# Reading a minibinder interface on a putative phosphoglycerate mutase

The target, a putative phosphoglycerate mutase from Actinomycetota (possibly one domain of it): MARPQGQSGPSLLGEDETELAPLAPASARSLVIEADGGSRGNPGPAAYGALVRDAESGDVLDEEGRVIGTTTNNVAEYSGLIAGLEMARAIDPGAALEVRMDSRLVIEQMAGRWKIKHPSMRPLALQARDLVPARVQWTWVPRERNKAADALVNKALDGTPVTRHG

The starting design, a 71-residue minibinder: QETEADIMQEMYDAQDNIPQEFSPETRAKLQAKLAEAEKYADNPELRKIMVEGVYEYRKMLAEAKAELAKQ

A model of the two together, with the target as the first chain:
């Protein structure tokens, strides 16, 4: 199954933005991704956590927490974003999407406000952009508002990973 | 010209890129400085404090590199 082409630009949602032609038609549904990643030692044992909610009901539609080997916090954060985007696309590729993360770096880079300077981030950011739907909002949240994703990270690092359904 | 956004990005990139050649103690001190600066990054009124913290991190990093080179 081919992924839609990623979107680019500094403003992804606005009154005068022209949407690139998506592969899937627009859906009335809205989804929320909550994603996180971290390593113990940085670099060190790393994991990501991601979940997708229905924006209207708040119900968790899918979730994943997975170890990814020895790496850095920012690699883990991007890995969680990619997992969340994959799950959201599997649920409804035409949905409007809000991505919530407590990583200022990932949110600002994906929104196009910061350049991707470090070479280790570029492949992950490109992979994530290939998964981004036509309608996306990038939202930074403080750590205390990202606890569900953080719990998935810690569960994975503690030996109880959560495998996505879709 | 170096902006606050550039310095904030440097701070977040640096958290992942402290040279592994440093001792665990040196890495911990550098990480602690970055973590302290991060506390001020998300309030625009406090970002000057974050900026000054990154400047001190740069000095600490340079000193750590110089000390490692003596070994």
């Amino acid at each position: 199954m081919a992924r839609p082409q990623g979107q680019s630009g500094p403003s992804l949602l606005g009154e005068d933005e022209t949407e690139l032609a998506p592969l899937a038609p627009a859906s009335a549904r809205s989804l929320v991704i909550e994603a996180d990643g971290g390593s113990r030692g940085n670099p060190g044992p790393a994991a990501y956590g991601a979940l997708v909610r229905d924006a209207e009901s708040g119900d968790v539609l899918d979730e994943e927490g997975r170890v990814i080997g020895t790496t850095t916090n920012n690699v883990a954060e991007y890995s969680g974003l990619i997992a969340g985007l994959e799950m959201a696309r599997a649920i409804d590729p035409g949905a409007a999407l809000e991505v919530r993360m407590d990583s200022r770096l990932v949110i600002e880079q994906m929104a196009g406000r910061w350049k991707i300077k470090h070479p280790s981030m570029r492949p992950l950011a490109l992979q994530a952009r290939d998964l981004v739907p036509a309608r996306v909002q990038w939202t930074w949240v403080p750590r205390e508002r990202n606890k569900a994703a953080d719990a998935l990270v810690n569960k994975a690092l503690d030996g109880t990973p959560v495998t996505r359904h879709g | 010209q170096e902006t606050e956004a550039d310095i904030m990005q440097e701070m977040y990139d640096a958290q992942d890129n402290i040279p592994q050649e440093f001792s665990p103690e040196t890495r911990a001190k550098l990480q602690a400085k970055l973590a302290e600066a991060e506390k001020y990054a998300d309030n625009p009124e406090l970002r000057k404090i974050m900026v000054e913290g990154v400047y001190e991190y740069r000095k600490m990093l340079a000193e750590a590199k110089a000390e490692l080179a003596k070994q």

The site on the target combines helix residues (Asn73, Asn74, Val75, Arg104, Leu105, Gln109), strand residues (Thr72, Trp140) and loop residues (Gly41, Asn42, Pro43, Trp114, Lys115, Lys117, His118). The binder faces it mainly with its first helix.

Every structure here is computed, and every outcome is inferred from those structures without any measurement. Each round is compared with the baseline, the best design up to that point.

## Round 1: Q20L

What happens when the binder's Gln20, in the loop after helix 1, becomes leucine? The modelled interface improves, and Q20L enters the baseline. Both side chains rest against the target's Pro43. A proline ring offers a nonpolar surface, so leucine probably makes a better neighbor than a polar amide.

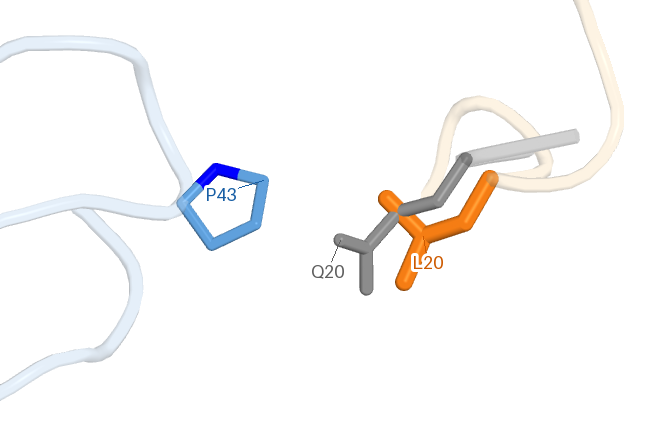
Q20L beside the target's Pro43, with the old side chain gray, the new one orange and target residues blue. These views use one predicted model apiece and draw its polar contacts as dashes; the text counts only contacts that most of the models share.

## Round 2: Q15K

How does lysine fare in place of the binder's Gln15, in helix 1? Predicted binding is reduced, so glutamine stays. Either residue hydrogen-bonds through its backbone to the target's Asn42, and the contacts therefore leave the loss unexplained. Added positive charge may be unwelcome near a site bearing arginine and lysines.

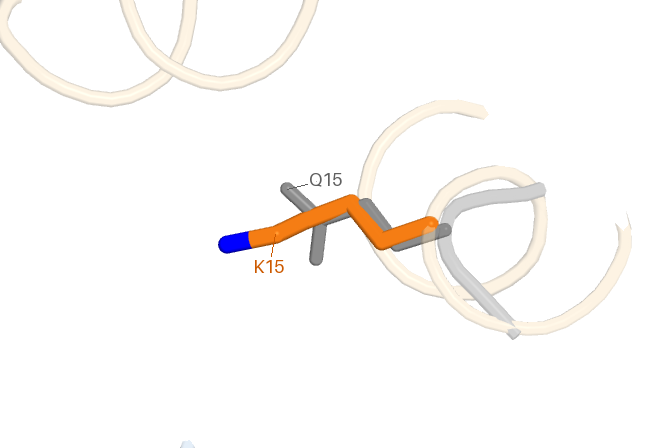
Q15K, with no target residue close enough to be drawn.

## Round 3: M8Q

Can glutamine stand in for Met8 in the binder's first helix? The substitution is computed to be unfavorable and is dropped. Glutamine still lies against the target's Trp114, and the binder's Gln9 even gains contact with the target's Leu105. The likely cost is covering an aromatic ring with an amide where methionine supplies a flexible, nonpolar chain.

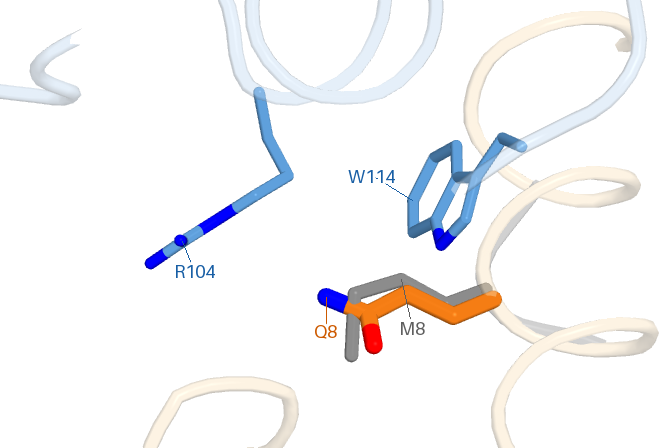
M8Q with the target's Arg104 and Trp114.

## Round 4: Q9E

What follows when the binder's Gln9, also in helix 1, becomes glutamate? The modelled interface deteriorates sharply, and the baseline stands. Gln9 lies against the target's Trp114 and Lys117 and hydrogen-bonds to the backbone of its Lys115, whereas the variant cannot be placed reliably. Glutamate has nearly the same shape but cannot donate a hydrogen bond, and burying its charge may cost more than the nearby lysines repay.

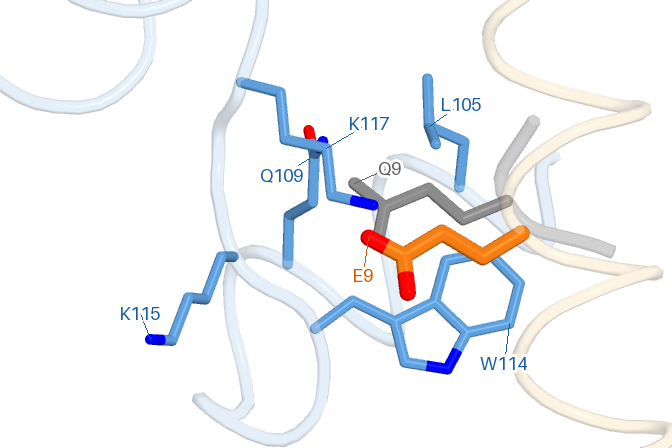
Q9E with the target's Leu105, Gln109, Trp114, Lys115 and Lys117.

## Round 5: A5M

What does methionine do in place of Ala5, near the start of the binder's first helix? Predicted binding is improved, and A5M is carried forward. Methionine, like alanine, only grazes the target's Trp114. The other change puts the binder's Arg47 near the target's Arg104, a pairing of like charges, so the contacts do not account for the gain.

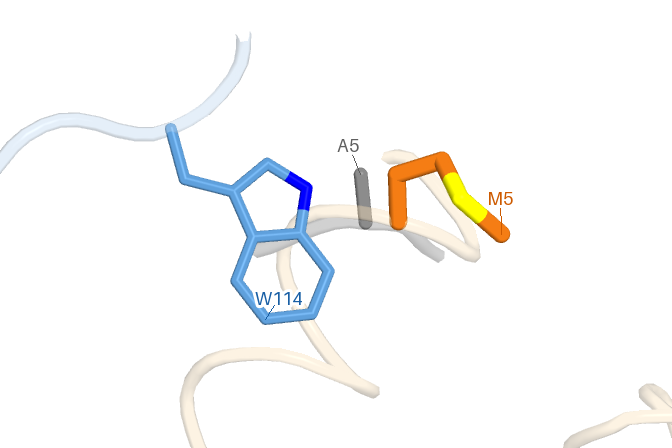
A5M beside the target's Trp114.

## Round 6: M5P and Y12K

Suppose the binder's Met5 becomes proline and its Tyr12 becomes lysine, both in helix 1: what then? Predicted binding is greatly reduced, and neither is kept. In the baseline, Tyr12 nestles against the target's Arg104, Leu105 and Trp114, while the variant has no dependable bound arrangement. Lysine would replace a broad ring with a positive charge near arginine, and proline can disturb a helix. Either could be responsible.

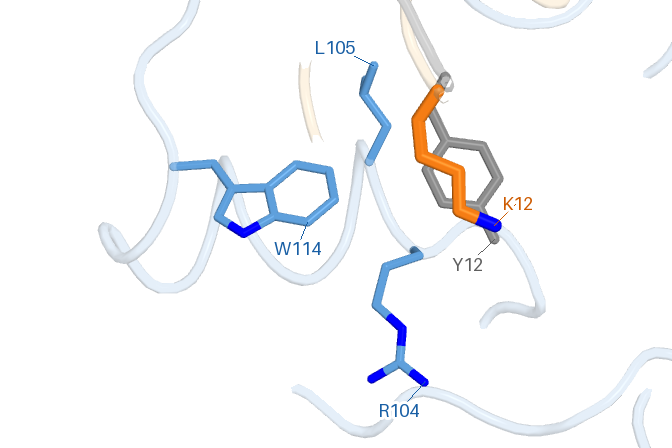
Y12K with the target's Arg104, Leu105 and Trp114.

## Round 7: N17S

How does the design respond when the binder's Asn17, late in helix 1, shrinks to serine? The substitution is computed to be strongly unfavorable, so asparagine remains. Asn17 sits against the target's His118, which serine scarcely reaches. A salt bridge from the binder's Glu38 to the target's Arg143 also disappears. The shorter side chain may leave this edge of the interface poorly supported.

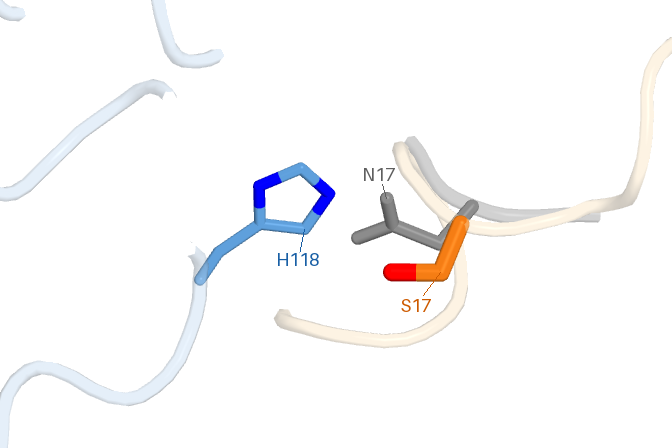
N17S beside the target's His118.

## Round 8: D13E and Q31K

What comes of changing the binder's Asp13 to glutamate in helix 1 and its Gln31 to lysine in helix 2? The modelled interface improves, and both join the baseline. Position 13 shifts from the target's His118 to its Leu105, plausibly helped by glutamate's extra methylene. Gln31 hydrogen-bonds to the backbone of the target's Asn42, and lysine reaches the Gly41 backbone as well, a natural role for a long, flexible donor.

Neither substitution is tested alone, so the credit belongs to the pair. The bridge from binder Glu38 to target Arg143 vanishes here too, which suggests that its loss alone does not explain round 7.

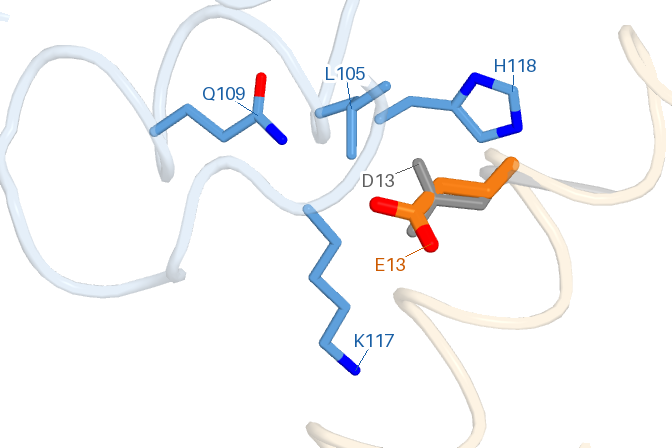
D13E with the target's Leu105, Gln109, Lys117 and His118.

## Round 9: E13D and D16S

What if the binder's Glu13 returns to aspartate while Asp16, a helical turn away, becomes serine? Predicted binding falls steeply, and the pair is discarded. In the baseline, Asp16 fits against the target's Thr72 and Asn74 and hydrogen-bonds to both, to the Asn74 backbone and to Asn42. The variant cannot be positioned with confidence. Earlier baselines tolerate Asp13, so suspicion falls on serine, whose small hydroxyl could hardly sustain that network.

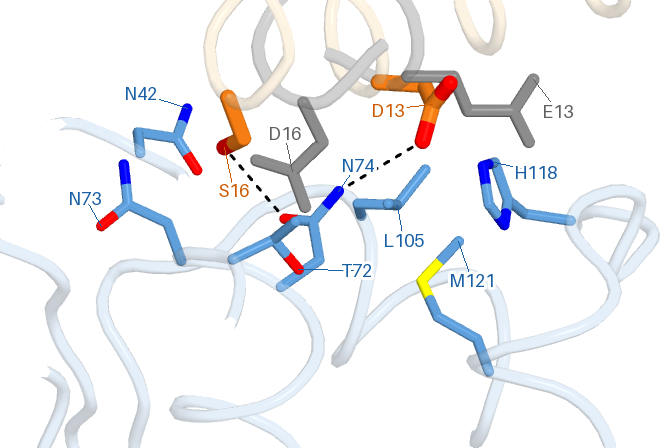
D16S and E13D with the target's Asn42, Thr72, Asn73, Asn74, Leu105, His118 and Met121.

## Round 10: Q9I and E13F

How does helix 1 fare with isoleucine for the binder's Gln9 and phenylalanine for its Glu13? The pair is computed to be highly unfavorable and is set aside. Both baseline residues touch the target's Leu105, so nonpolar replacements might seem suitable, yet no reliable complex emerges. Isoleucine lacks glutamine's hydrogen-bonding amide and phenylalanine may crowd the site, but this round cannot separate the effects.

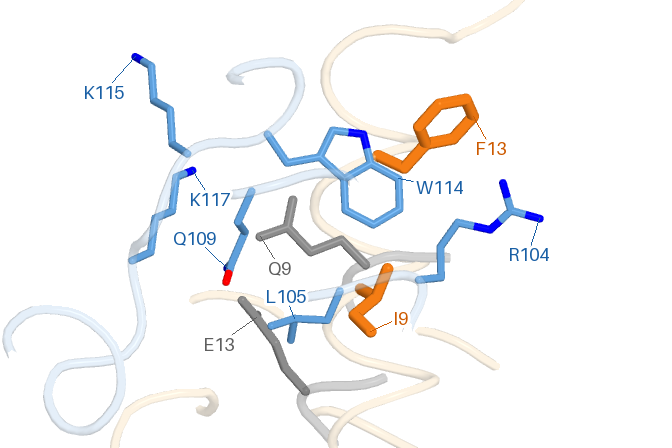
Q9I and E13F with the target's Arg104, Leu105, Gln109, Trp114, Lys115 and Lys117.

## Round 11: Q9I

What does isoleucine at binder position 9 do by itself? The modelled interface deteriorates badly, so Gln9 stays. Isoleucine touches the target's Trp114 and Lys117 but gives up Leu105 and the hydrogen bond to the Lys115 backbone. Elsewhere, binder Met5 settles against target Trp114 and binder Asp6 forms a salt bridge with target Lys117, while binder Asp42 leaves target Trp140. The new contacts do not compensate, and Q9I alone is enough for a large predicted loss.

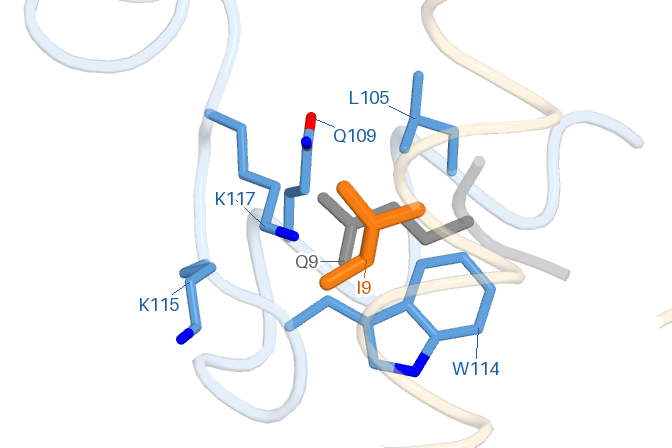
Q9I with the target's Leu105, Gln109, Trp114, Lys115 and Lys117.

## Round 12: Q9S

And serine in place of the binder's Gln9? Predicted binding is much reduced, leaving the baseline as it is. Serine keeps the target's Trp114 and the bond to its Lys115 backbone, and adds a hydrogen bond to Gln109, but misses Leu105. The binder's Asp6 gains a salt bridge to target Lys115, while its Gln15 and Lys31 lose their bonds to the target's Gly41–Asn42 loop. Perhaps the shorter side chain draws the binder toward one end of the site at the other's expense.

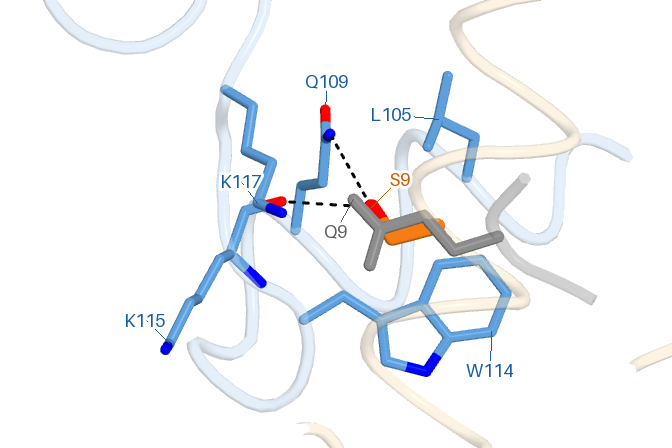
Q9S with the target's Leu105, Gln109, Trp114, Lys115 and Lys117.

## Round 13: Y12W

What is the effect of enlarging the binder's Tyr12 to tryptophan? The substitution is computed to be unfavorable, and tyrosine is retained. Tryptophan preserves the hydrogen bond from its own backbone to the target's Asn74 and still meets Arg104 and Trp114, but it loses Leu105. The larger ring system apparently fits this surface less completely.

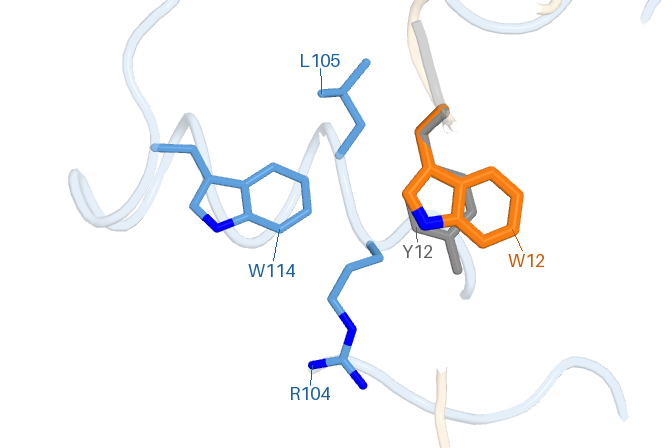
Y12W with the target's Arg104, Leu105 and Trp114.

## Round 14: Q9N and R27A

What happens with asparagine for the binder's Gln9 and alanine for its Arg27, in helix 2? The modelled interface deteriorates severely, and neither is adopted. Asparagine holds the target's Trp114 and Lys115 backbone but, like serine, misses Leu105. Arg27 only brushes the target's Asn42 and Pro43, and alanine makes no lasting contact.

The binder's Glu13 gains hydrogen bonds to the target's Gln109 and the backbones of Lys117 and His118. Meanwhile, binder Leu20 leaves target Pro43 and binder Lys31 releases target Gly41. This resembles the shift in round 12, although R27A may contribute.

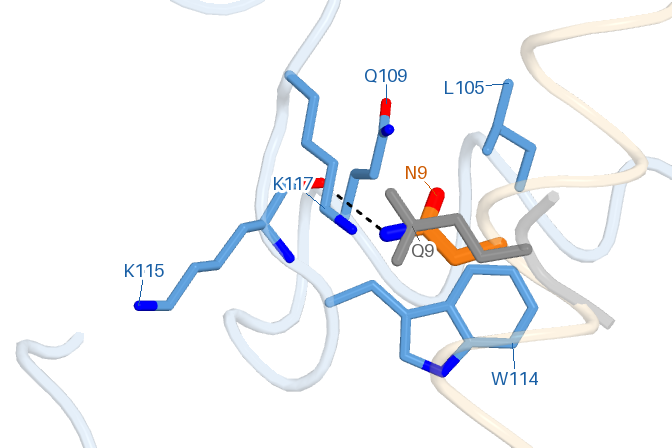
Q9N with the target's Leu105, Gln109, Trp114, Lys115 and Lys117.

## Round 15: Y12Q

How does glutamine serve in place of the binder's Tyr12? Predicted binding is reduced, and the baseline holds. The backbone bond to the target's Asn74 persists, as do contacts with Leu105 and Trp114, but Arg104 is lost. Tryptophan and glutamine each miss a different partner, suggesting that tyrosine has the right shape to span the patch.

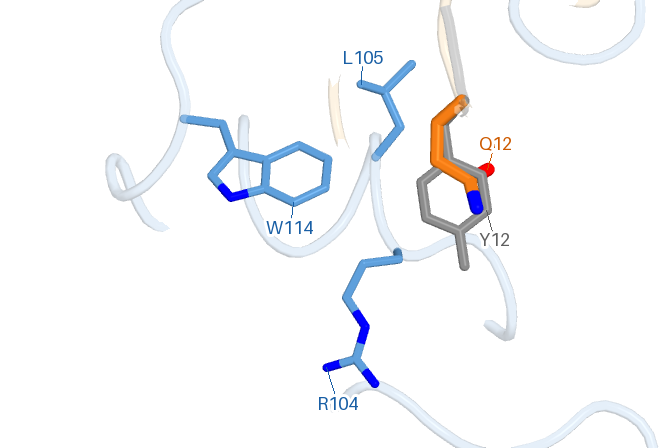
Y12Q with the target's Arg104, Leu105 and Trp114.

## Round 16: M5Q and D16F

What results from making the binder's Met5 a glutamine and its Asp16 a phenylalanine? The combination is computed to be very unfavorable and is not kept. The model finds no trustworthy placement. Met5 is marginal to the interface, whereas phenylalanine would push a bulky ring among the target's polar Asn42, Thr72 and Asn74. D16F is thus the likelier cause, though it is not isolated.

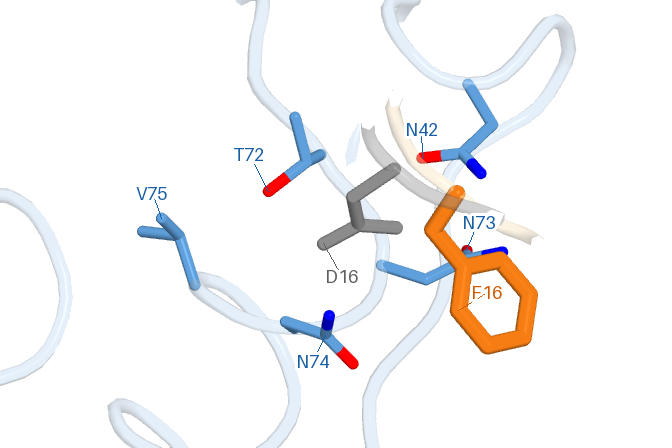
D16F with the target's Asn42, Thr72, Asn73, Asn74 and Val75.

## Round 17: Y12V and D16G

What if the binder's Tyr12 becomes valine and its Asp16 becomes glycine? Predicted binding drops heavily, so both originals remain. The bound arrangement is again uncertain. Valine probably cannot span the target's Arg104, Leu105 and Trp114, and glycine has no side chain to offer Thr72 and Asn74. Both residues also tend to destabilize helices.

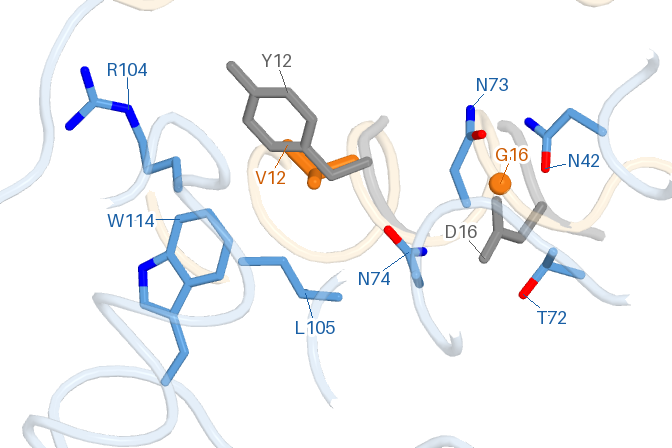
D16G and Y12V with the target's Asn42, Thr72, Asn73, Asn74, Arg104, Leu105 and Trp114.

## Round 18: K31Y

How does tyrosine compare with the binder's Lys31, in helix 2? The modelled interface deteriorates, and lysine stays. Its hydrogen bonds to the target's Gly41 and Asn42 backbone give way to glancing contact with Asn42 and Asn73. A rigid ring seems less able to bring a donor to this loop. Binder Arg47 is no longer close to target Arg104, but that does not offset the loss.

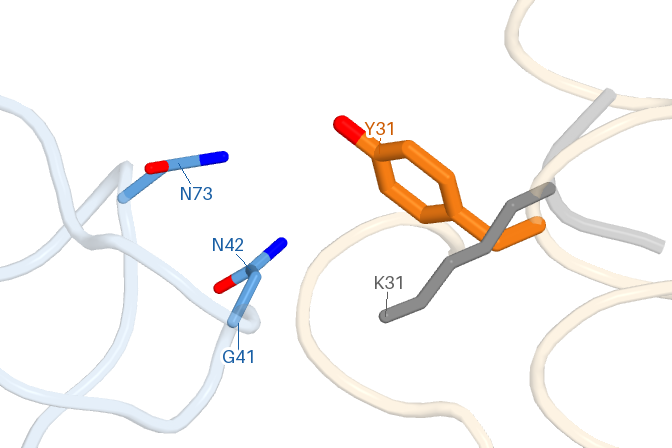
K31Y with the target's Gly41, Asn42 and Asn73.

## Round 19: M8L and D16Q

What do leucine for the binder's Met8 and glutamine for its Asp16 bring? Predicted binding is far weaker, and the pair is dropped. No dependable complex is modelled. Leucine remains a nonpolar option for the target's Trp114, while glutamine is longer than aspartate and uncharged, which may spoil the bonds around Thr72 and Asn74. Every Asp16 replacement fares badly, but each comes with another substitution, so its role remains an inference.

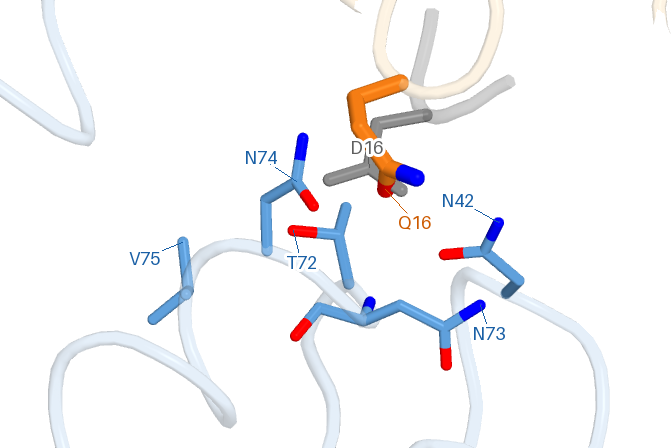
D16Q with the target's Asn42, Thr72, Asn73, Asn74 and Val75.

## What the target wants from a binder

The best design overall comes from round 8 and carries A5M, D13E, Q20L and Q31K: QETEMDIMQEMYEAQDNIPLEFSPETRAKLKAKLAEAEKYADNPELRKIMVEGVYEYRKMLAEAKAELAKQ

Its interface is modelled with confidence, and its predicted binding is greatly improved over the start.

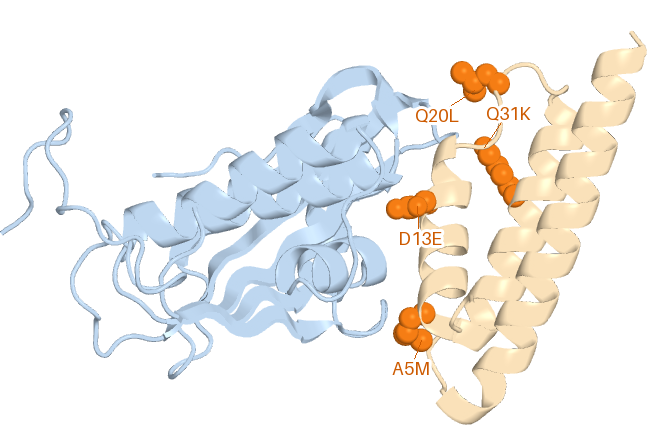
The whole final complex, with the target pale blue, the binder pale orange and the side chains that differ from the start as orange spheres.

The predictions favor an interface carried by the binder's first helix. Against the target's Arg104, Leu105 and Trp114 patch, they favor nonpolar methionine at binder position 8 and a tyrosine-sized ring at 12. Position 9 appears to need glutamine's length and neutral amide together, reaching the target's Lys115 backbone while lying against that patch. At 16, a short carboxylate seems best suited to the target's Asn42, Thr72 and Asn74.

Around this core, the predictions favor leucine at binder position 20 for the target's Pro43, and a flexible donor such as lysine at 31 for its Gly41–Asn42 backbone, introduced together with Glu13. They also prefer the binder's Met5, Gln15 and Asn17, for less certain reasons. The binder's Asp42 adds a salt bridge to the target's Arg104 and rests against Trp140, but is never varied.

The predictions argue against shortening, charging or branching the binder's Gln9, resizing its Tyr12, or replacing its Asp16, as well as against glutamine at 8, lysine at 15, serine at 17 and tyrosine at 31. They also caution against new contacts at one end of the site that cost the binder its hold on the other.